The target is a DUF3347 domain-containing protein from Bacteroidota.

Target sequence: MTCKIFHNYQQIRSALTNLDASAVVTAAVNLVESLSEGSPEMKSMALAMANTDDIEKQRGRFSQFTQKVEPLFKESITGGAIYKQFCPMAFNNMGGYWLSDVSEIKNPYYGEKMLKCGKVTETIEK

Starting minibinder sequence: MSKFQRELRKYLLEKIKESGNLNPKPEEVYAWAQEYKELKGAPDDESEIQDVVYDIVQEYRRLQ

The predicted pose of the binder on its target:
């Protein structure tokens, strides 16, 4: 269950990096399906990402979803690492976090415009 | 600041003044920083560019 949630989250992150709003919608629908009935707020937030093809709206909603899902991933991790990453320039210098399965910075809020903008702020391990 | 950063900062401030945009976005300033890098060479650490861009955008936001 959580493995599918994390996989679908990573697909959204990658699609945002590639400026692929259609792939965001597809991955967000899969994310909704992977979330249990006990997670109505997270399901609603994931659906919101699927209900728009505006990449900038998708990025904002992804940032908000990241805050909600982080505790779930921290509690359920069984191996490997999750890298909490931060770009201070995201959202016009307001800052934005995301979670990645790799330590390399591939910025989902700017994509190719500032692909390497960010740093790992926390490594989450079992 | 490094010598690279001081020269980059001067370049970016001139570009902003030439543009007439008193509310520059980070990605716009960063694009000019990439032009500078192609003209003068890359720094040892990409964070040098990112730090200068962030600081300039914050300075202009304080002026608002």
């Amino acid at each position: 269950m959580t493995c599918k949630i994390f996989h679908n989250y990573q697909q959204i992150r990658s699609a945002l990096t590639n400026l692929d709003a259609s792939a965001v919608v597809t991955a967000a629908v899969n994310l909704v399906e992977s979330l249990s009935e006990g997670s109505p707020e997270m399901k609603s937030m994931a659906l919101a990402m699927a209900n728009t093809d505006d990449i900038e709206k998708q990025r904002g909603r992804f940032s908000q979803f990241t805050q909600k899902v982080e505790p779930l991933f921290k509690e359920s991790i069984t191996g490997g690492a999750i890298y909490k990453q931060f770009c201070p320039m995201a959202f016009n210098n307001m800052g934005g976090y995301w979670l990645s399965d790799v330590s390399e910075i591939k910025n989902p809020y700017y994509g190719e415009k500032m692909l390497k903008c960010g740093k790992v702020t926390e490594t989450i391990e079992k | 600041m490094s010598k690279f950063q001081r020269e980059l900062r001067k370049y970016l401030l001139e570009k902003i003044k030439e543009s007439g945009n008193l509310n520059p976005k980070p990605e716009e300033v960063y694009a000019w920083a990439q032009e500078y890098k192609e003209l003068k060479g890359a720094p040892d650490d990409e964070s040098e560019i990112q730090d200068v861009v962030y600081d300039i955008v914050q300075e202009y936001r304080r002026l608002q």

All structures and binding effects here are model predictions, and experiments might show otherwise.

The first candidate, Q58->H, made the binder much less sticky toward the target in the prediction. Q58, in the binder's third helix, had hydrogen-bonded to the target's N93, and with histidine no reliable complex emerged. The rigid ring may have been a poor substitute for a flexible amide.

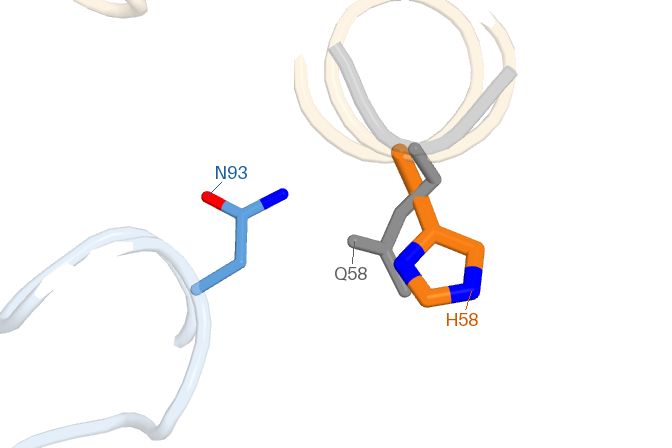
Q58->H beside the target's N93, with the old side chain gray, the new one orange and target residues blue. These views use one predicted model apiece and draw its polar contacts as dashes; the description keeps to bonds found in a majority of the models.

The predicted affinity of R61->H came out far behind that of the current lead, still the starting design. One helical turn further along, R61 had hydrogen-bonded to the backbone of the target's N92 and rested against N93. The variant had no dependable placement, perhaps because histidine could not reach that backbone.

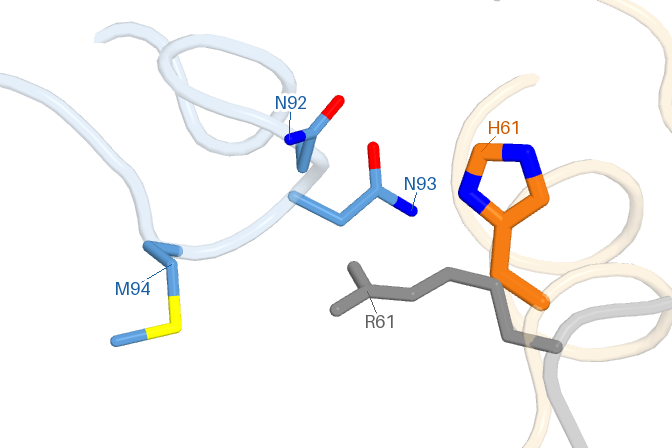
R61->H with the target's N92, N93 and M94.

Upon E27->D, the modelled complex formed far less readily. E27, in the binder's second helix, had lain against the target's Y110, and the model could not dock the variant with confidence. Aspartate kept the charge but was one methylene shorter, suggesting that length or helix stability mattered.

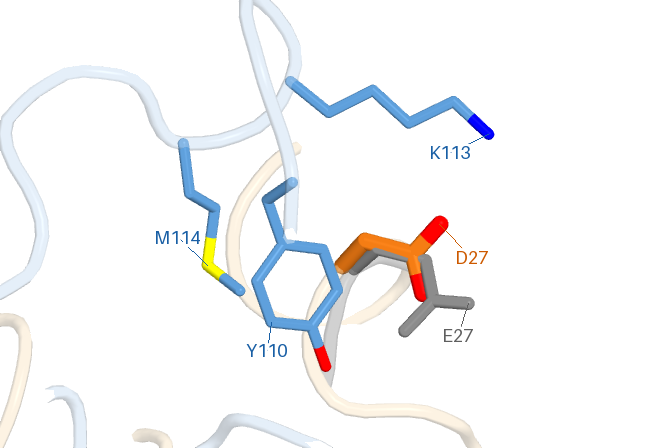
E27->D with the target's Y110, K113 and M114.

Given V53->A, predicted binding stayed about level, and the change was not kept. Alanine in the third helix still touched the target's M89, as valine had. The binder's Y30 gained contact with the target's M89 and C117 while leaving K113, and the binder's R61 stopped resting on N93. These shifts may have roughly cancelled.

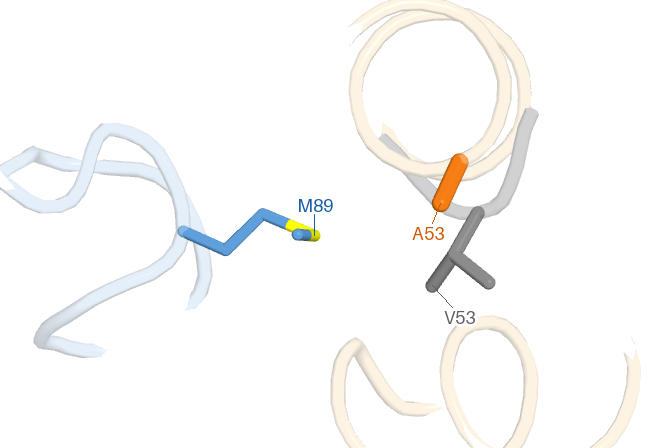
V53->A beside the target's M89.

With Q58->L, the binder was expected to bind much less tightly. Leucine was similar in size to glutamine but had no polar group to offer the target's N93, and no convincing binding arrangement was found. As with histidine, the loss of the amide was a plausible cause.

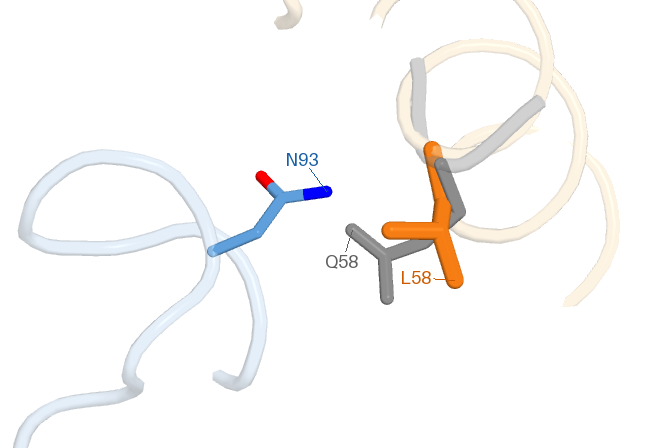
Q58->L beside the target's N93.

Under Y54->S, the computed interaction was strongly disfavoured. Y54, in the third helix, had covered the target's P88, M89 and N93 and made a backbone hydrogen bond to N93. The serine variant could not be placed reliably, probably because so small a side chain left that largely nonpolar patch uncovered.

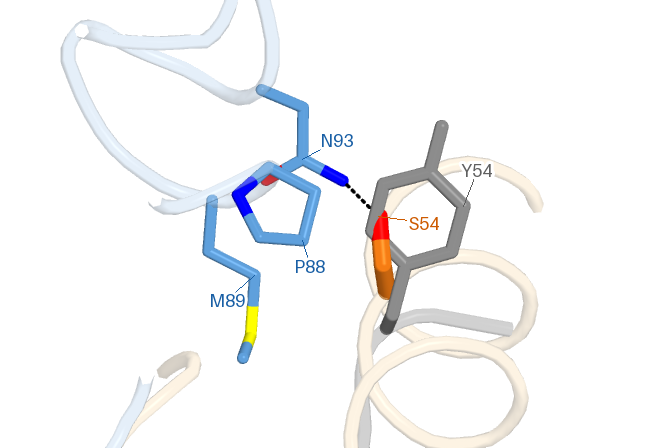
Y54->S with the target's P88, M89 and N93.

R61->D left the binder far less sticky in the model. Arginine's hydrogen bond to the backbone of the target's N92 gave way to an uncertain complex. Aspartate, short and unable to donate a hydrogen bond from its charged side chain, was probably ill suited to a backbone carbonyl.

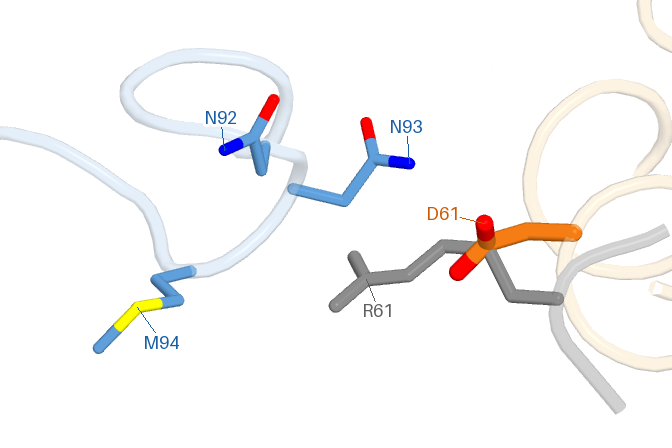
R61->D with the target's N92, N93 and M94.

The computed affinity of Y30->F/Q58->L fell far behind the current lead's. Y30, in the second helix, had leaned on the target's K113 and M114, while Q58 had bonded to N93. No trustworthy complex was obtained. Since Q58->L alone had done similar damage, the pair revealed little about removing the tyrosine hydroxyl.

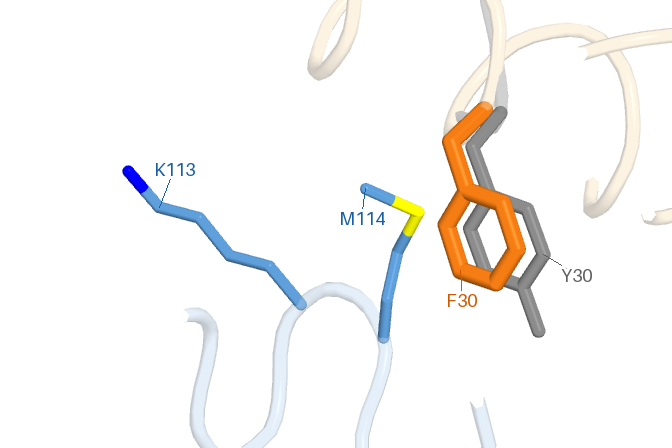
Y30->F, laid onto the earlier design's pose, with the target's K113 and M114.

Upon L22->T, the complex was predicted to form more readily, and this candidate became the current lead. Position 22 lay in a binder loop, where neither residue touched the target consistently, so the contacts did not explain the gain. A smaller, more polar residue may have suited the loop itself.

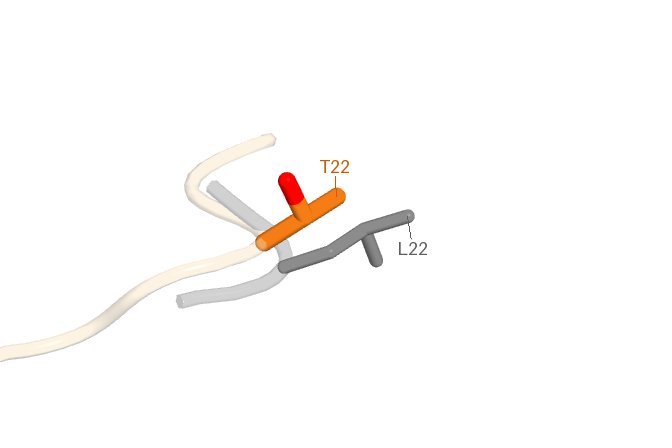
L22->T, with no target residue close enough to be drawn.

Given Q58->T, modelled binding dropped sharply. In the current lead, Q58 simply rested against the target's N93. Threonine hydrogen-bonded to it, and the binder's Q50 gained a bond to the backbone of the target's G118. However, the binder's P26 lost touch with N92, Q50 left M89, and Y54 lost its backbone bond to N93. A hydrogen bond from position 58 was evidently not enough, and the shorter, branched residue may have unsettled the helix's fit.

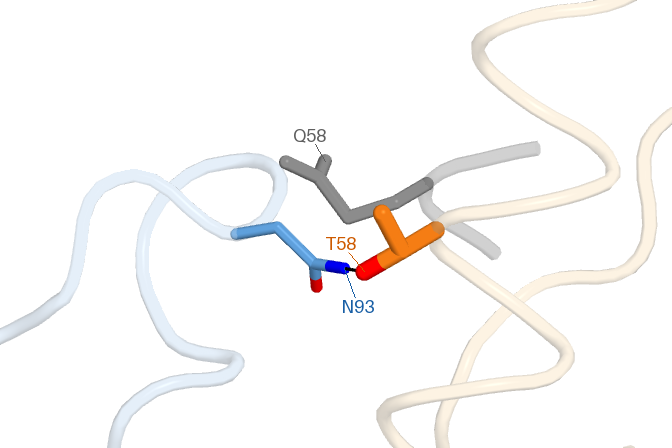
Q58->T beside the target's N93.

With R61->Q, the binder was expected to bind more tightly, and the change joined T22 in the current lead. Glutamine kept arginine's hydrogen bond to the backbone of the target's N92, so the contacts alone did not account for the improvement. Set beside histidine and aspartate, it suggested that the site suited a long, flexible hydrogen-bond donor and needed no positive charge.

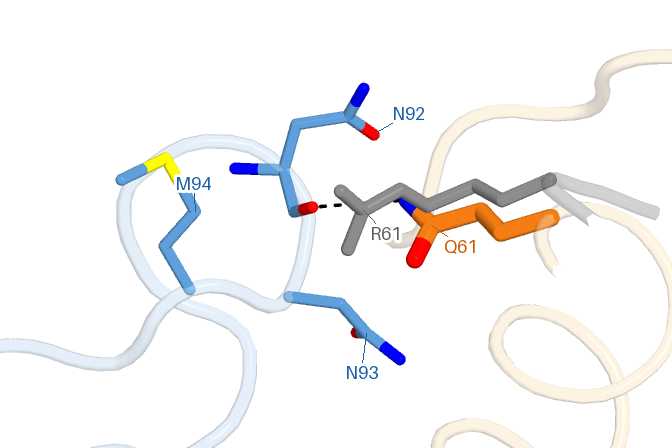
R61->Q with the target's N92, N93 and M94.

Under V53->I, the predicted interaction was heavily disfavoured. Isoleucine met the target's M89 just as valine had, but the binder's P26 lost contact with the target's N92. Given that alanine had been tolerated, the likely trouble was extra bulk where there was little room beside the methionine.

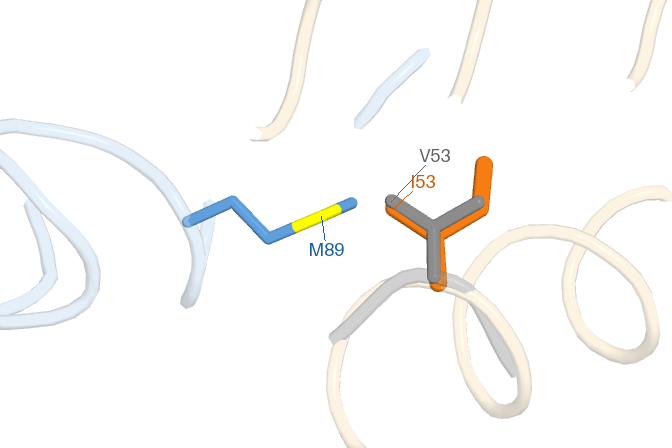
V53->I beside the target's M89.

V53->A, now tried alongside T22 and Q61, rendered the modelled binder about as sticky as before and was again set aside. Contact with the target's M89 persisted, and the binder's Y30 once more reached M89 and C117. The smaller side chain seemed to make room for that ring without a net benefit.

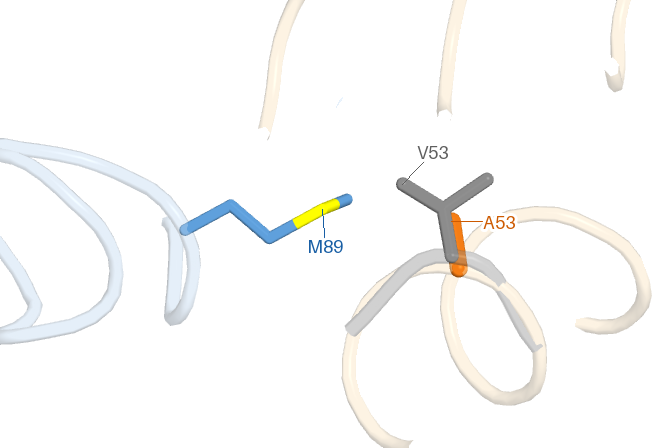
V53->A in the updated binder, beside the target's M89.

The predicted affinity of Q58->Y came out behind the current lead's, though by less than with the earlier replacements there. Glutamine by now only grazed the target's N93, and tyrosine did the same. The contacts left the loss unexplained, but glutamine had fared better than every substitute.

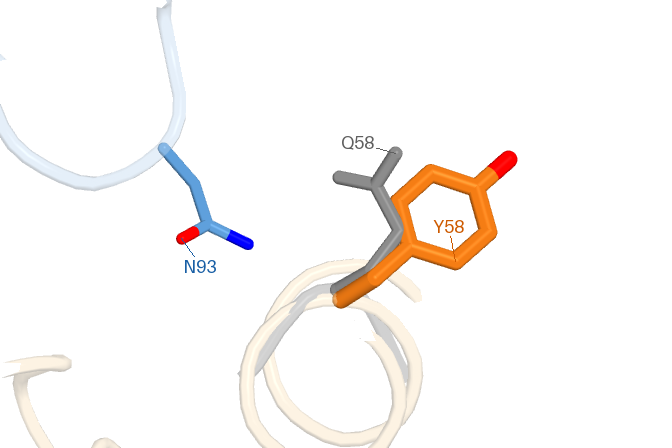
Q58->Y beside the target's N93.

Upon K25->E/Y30->F, the computed complex formed much less readily. K25, in a binder loop, had only brushed the target's N92, whereas Y30 had lain against K113 and M114. The model gave the variant no credible position on the target. Neither change had been tried alone, so the charge reversal and the missing hydroxyl could not be separated.

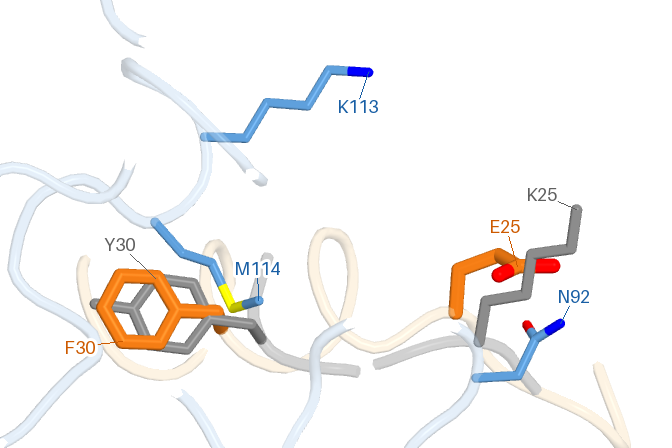
K25->E/Y30->F with the target's N92, K113 and M114.

Given Q50->F, predicted binding fell steeply. Q50, in the third helix, had touched the target's M89 and C117 and hydrogen-bonded to the backbone of K116. Phenylalanine gave up that bond and spread across M89, M114, K116 and C117. Meanwhile, the binder's P26 lost the target's N92, and Y54 lost its backbone bond to N93. The large ring may have pushed the rest of the interface out of place.

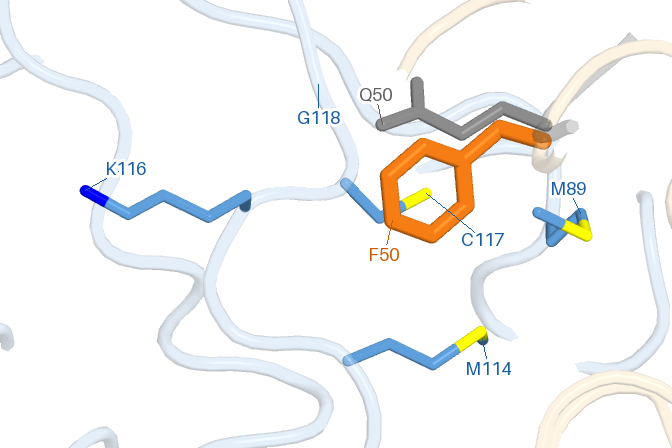
Q50->F with the target's M89, M114, K116, C117 and G118.

With D45->V, the binder was expected to hold the target more tightly, and the change was carried into the current lead. Neither residue at this binder loop position made lasting contact with the target. Any benefit was presumably indirect, perhaps through loop shape or the removal of a negative charge.

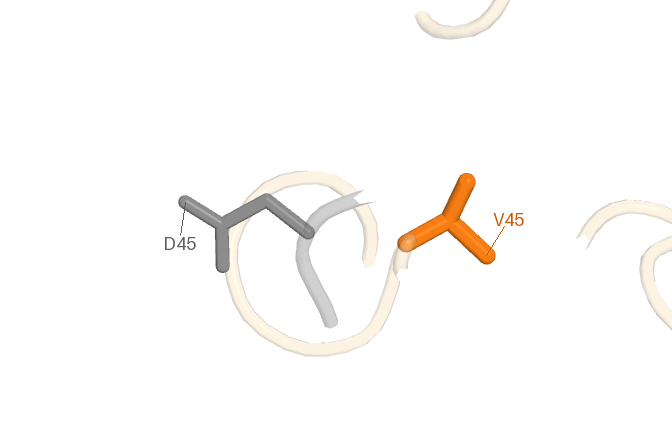
D45->V, with no target residue near enough to be shown.

Under Q50->I/V53->A, the modelled interaction was favoured, and both changes were kept. Glutamine had touched the target's M89 and C117 and bonded to the backbones of K116 and G118. Isoleucine instead nestled against P88, C117, G118 and K119, the last in a strand. A53 stayed on M89, while the binder's Y30 gained C117 and its E27 lost K113. V53->A alone had been about neutral in earlier leads, which pointed toward isoleucine, but the two changes may have depended on each other. A compact nonpolar side chain seemed to fit where phenylalanine's ring had not.

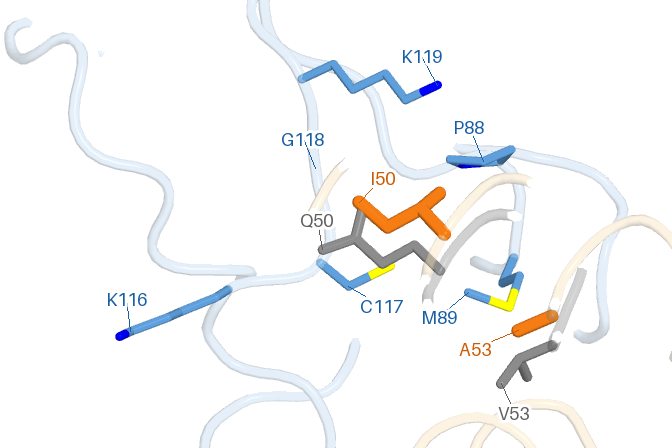
Q50->I/V53->A with the target's P88, M89, K116, C117, G118 and K119.

The best design overall carried L22->T/D45->V/Q50->I/V53->A/R61->Q. It was predicted to bind far better than the starting design, through a confidently modelled interface.

Its sequence was: MSKFQRELRKYLLEKIKESGNTNPKPEEVYAWAQEYKELKGAPDVESEIIDVAYDIVQEYQRLQ

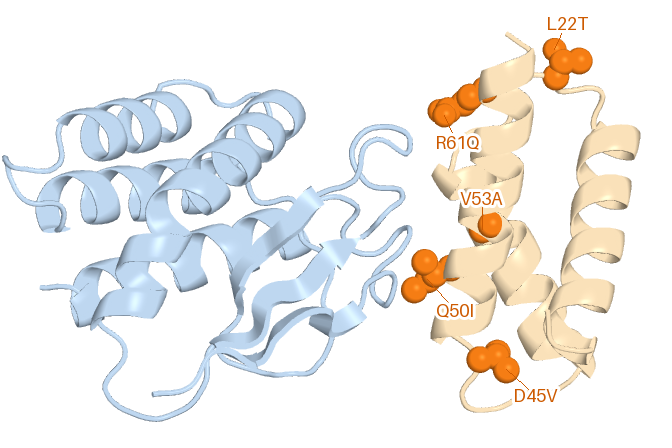
The whole final complex, with the target pale blue, the binder pale orange and the side chains that differ from the start as orange spheres.

The predictions favoured a binder whose second and third helices covered the target's loops around P88 to N93 and Y110 to G118. At the centre, they favoured a large ring at binder position 54 over the target's P88, M89 and N93, and a small residue at 53 beside M89. A compact hydrophobic residue at 50, paired with alanine at 53, suited the patch from C117 to K119. Near the target's N92 and N93, the preference was for glutamine at 58 and a long, flexible hydrogen-bond donor at 61, best of all glutamine.

In the second helix, the best design kept P26 against the target's M89 and N92, E27 against Y110 and M114, and Y30 against M114 and C117. The binder's V57 rested on N93, E46 lay against K116, and D51 formed a salt bridge with K119, although those three positions were never varied. Threonine at 22 and valine at 45 were also favoured, despite having no consistent contact with the target.

The predictions argued against shortening E27, shrinking Y54 to serine, placing histidine or aspartate at 61, replacing Q58, and adding bulk with isoleucine at 53 or phenylalanine at 50. Y30->F remained unresolved, having appeared only in pairs. New local contacts did not pay off when the binder's P26 and Y54 lost their hold on the target's N92 and N93.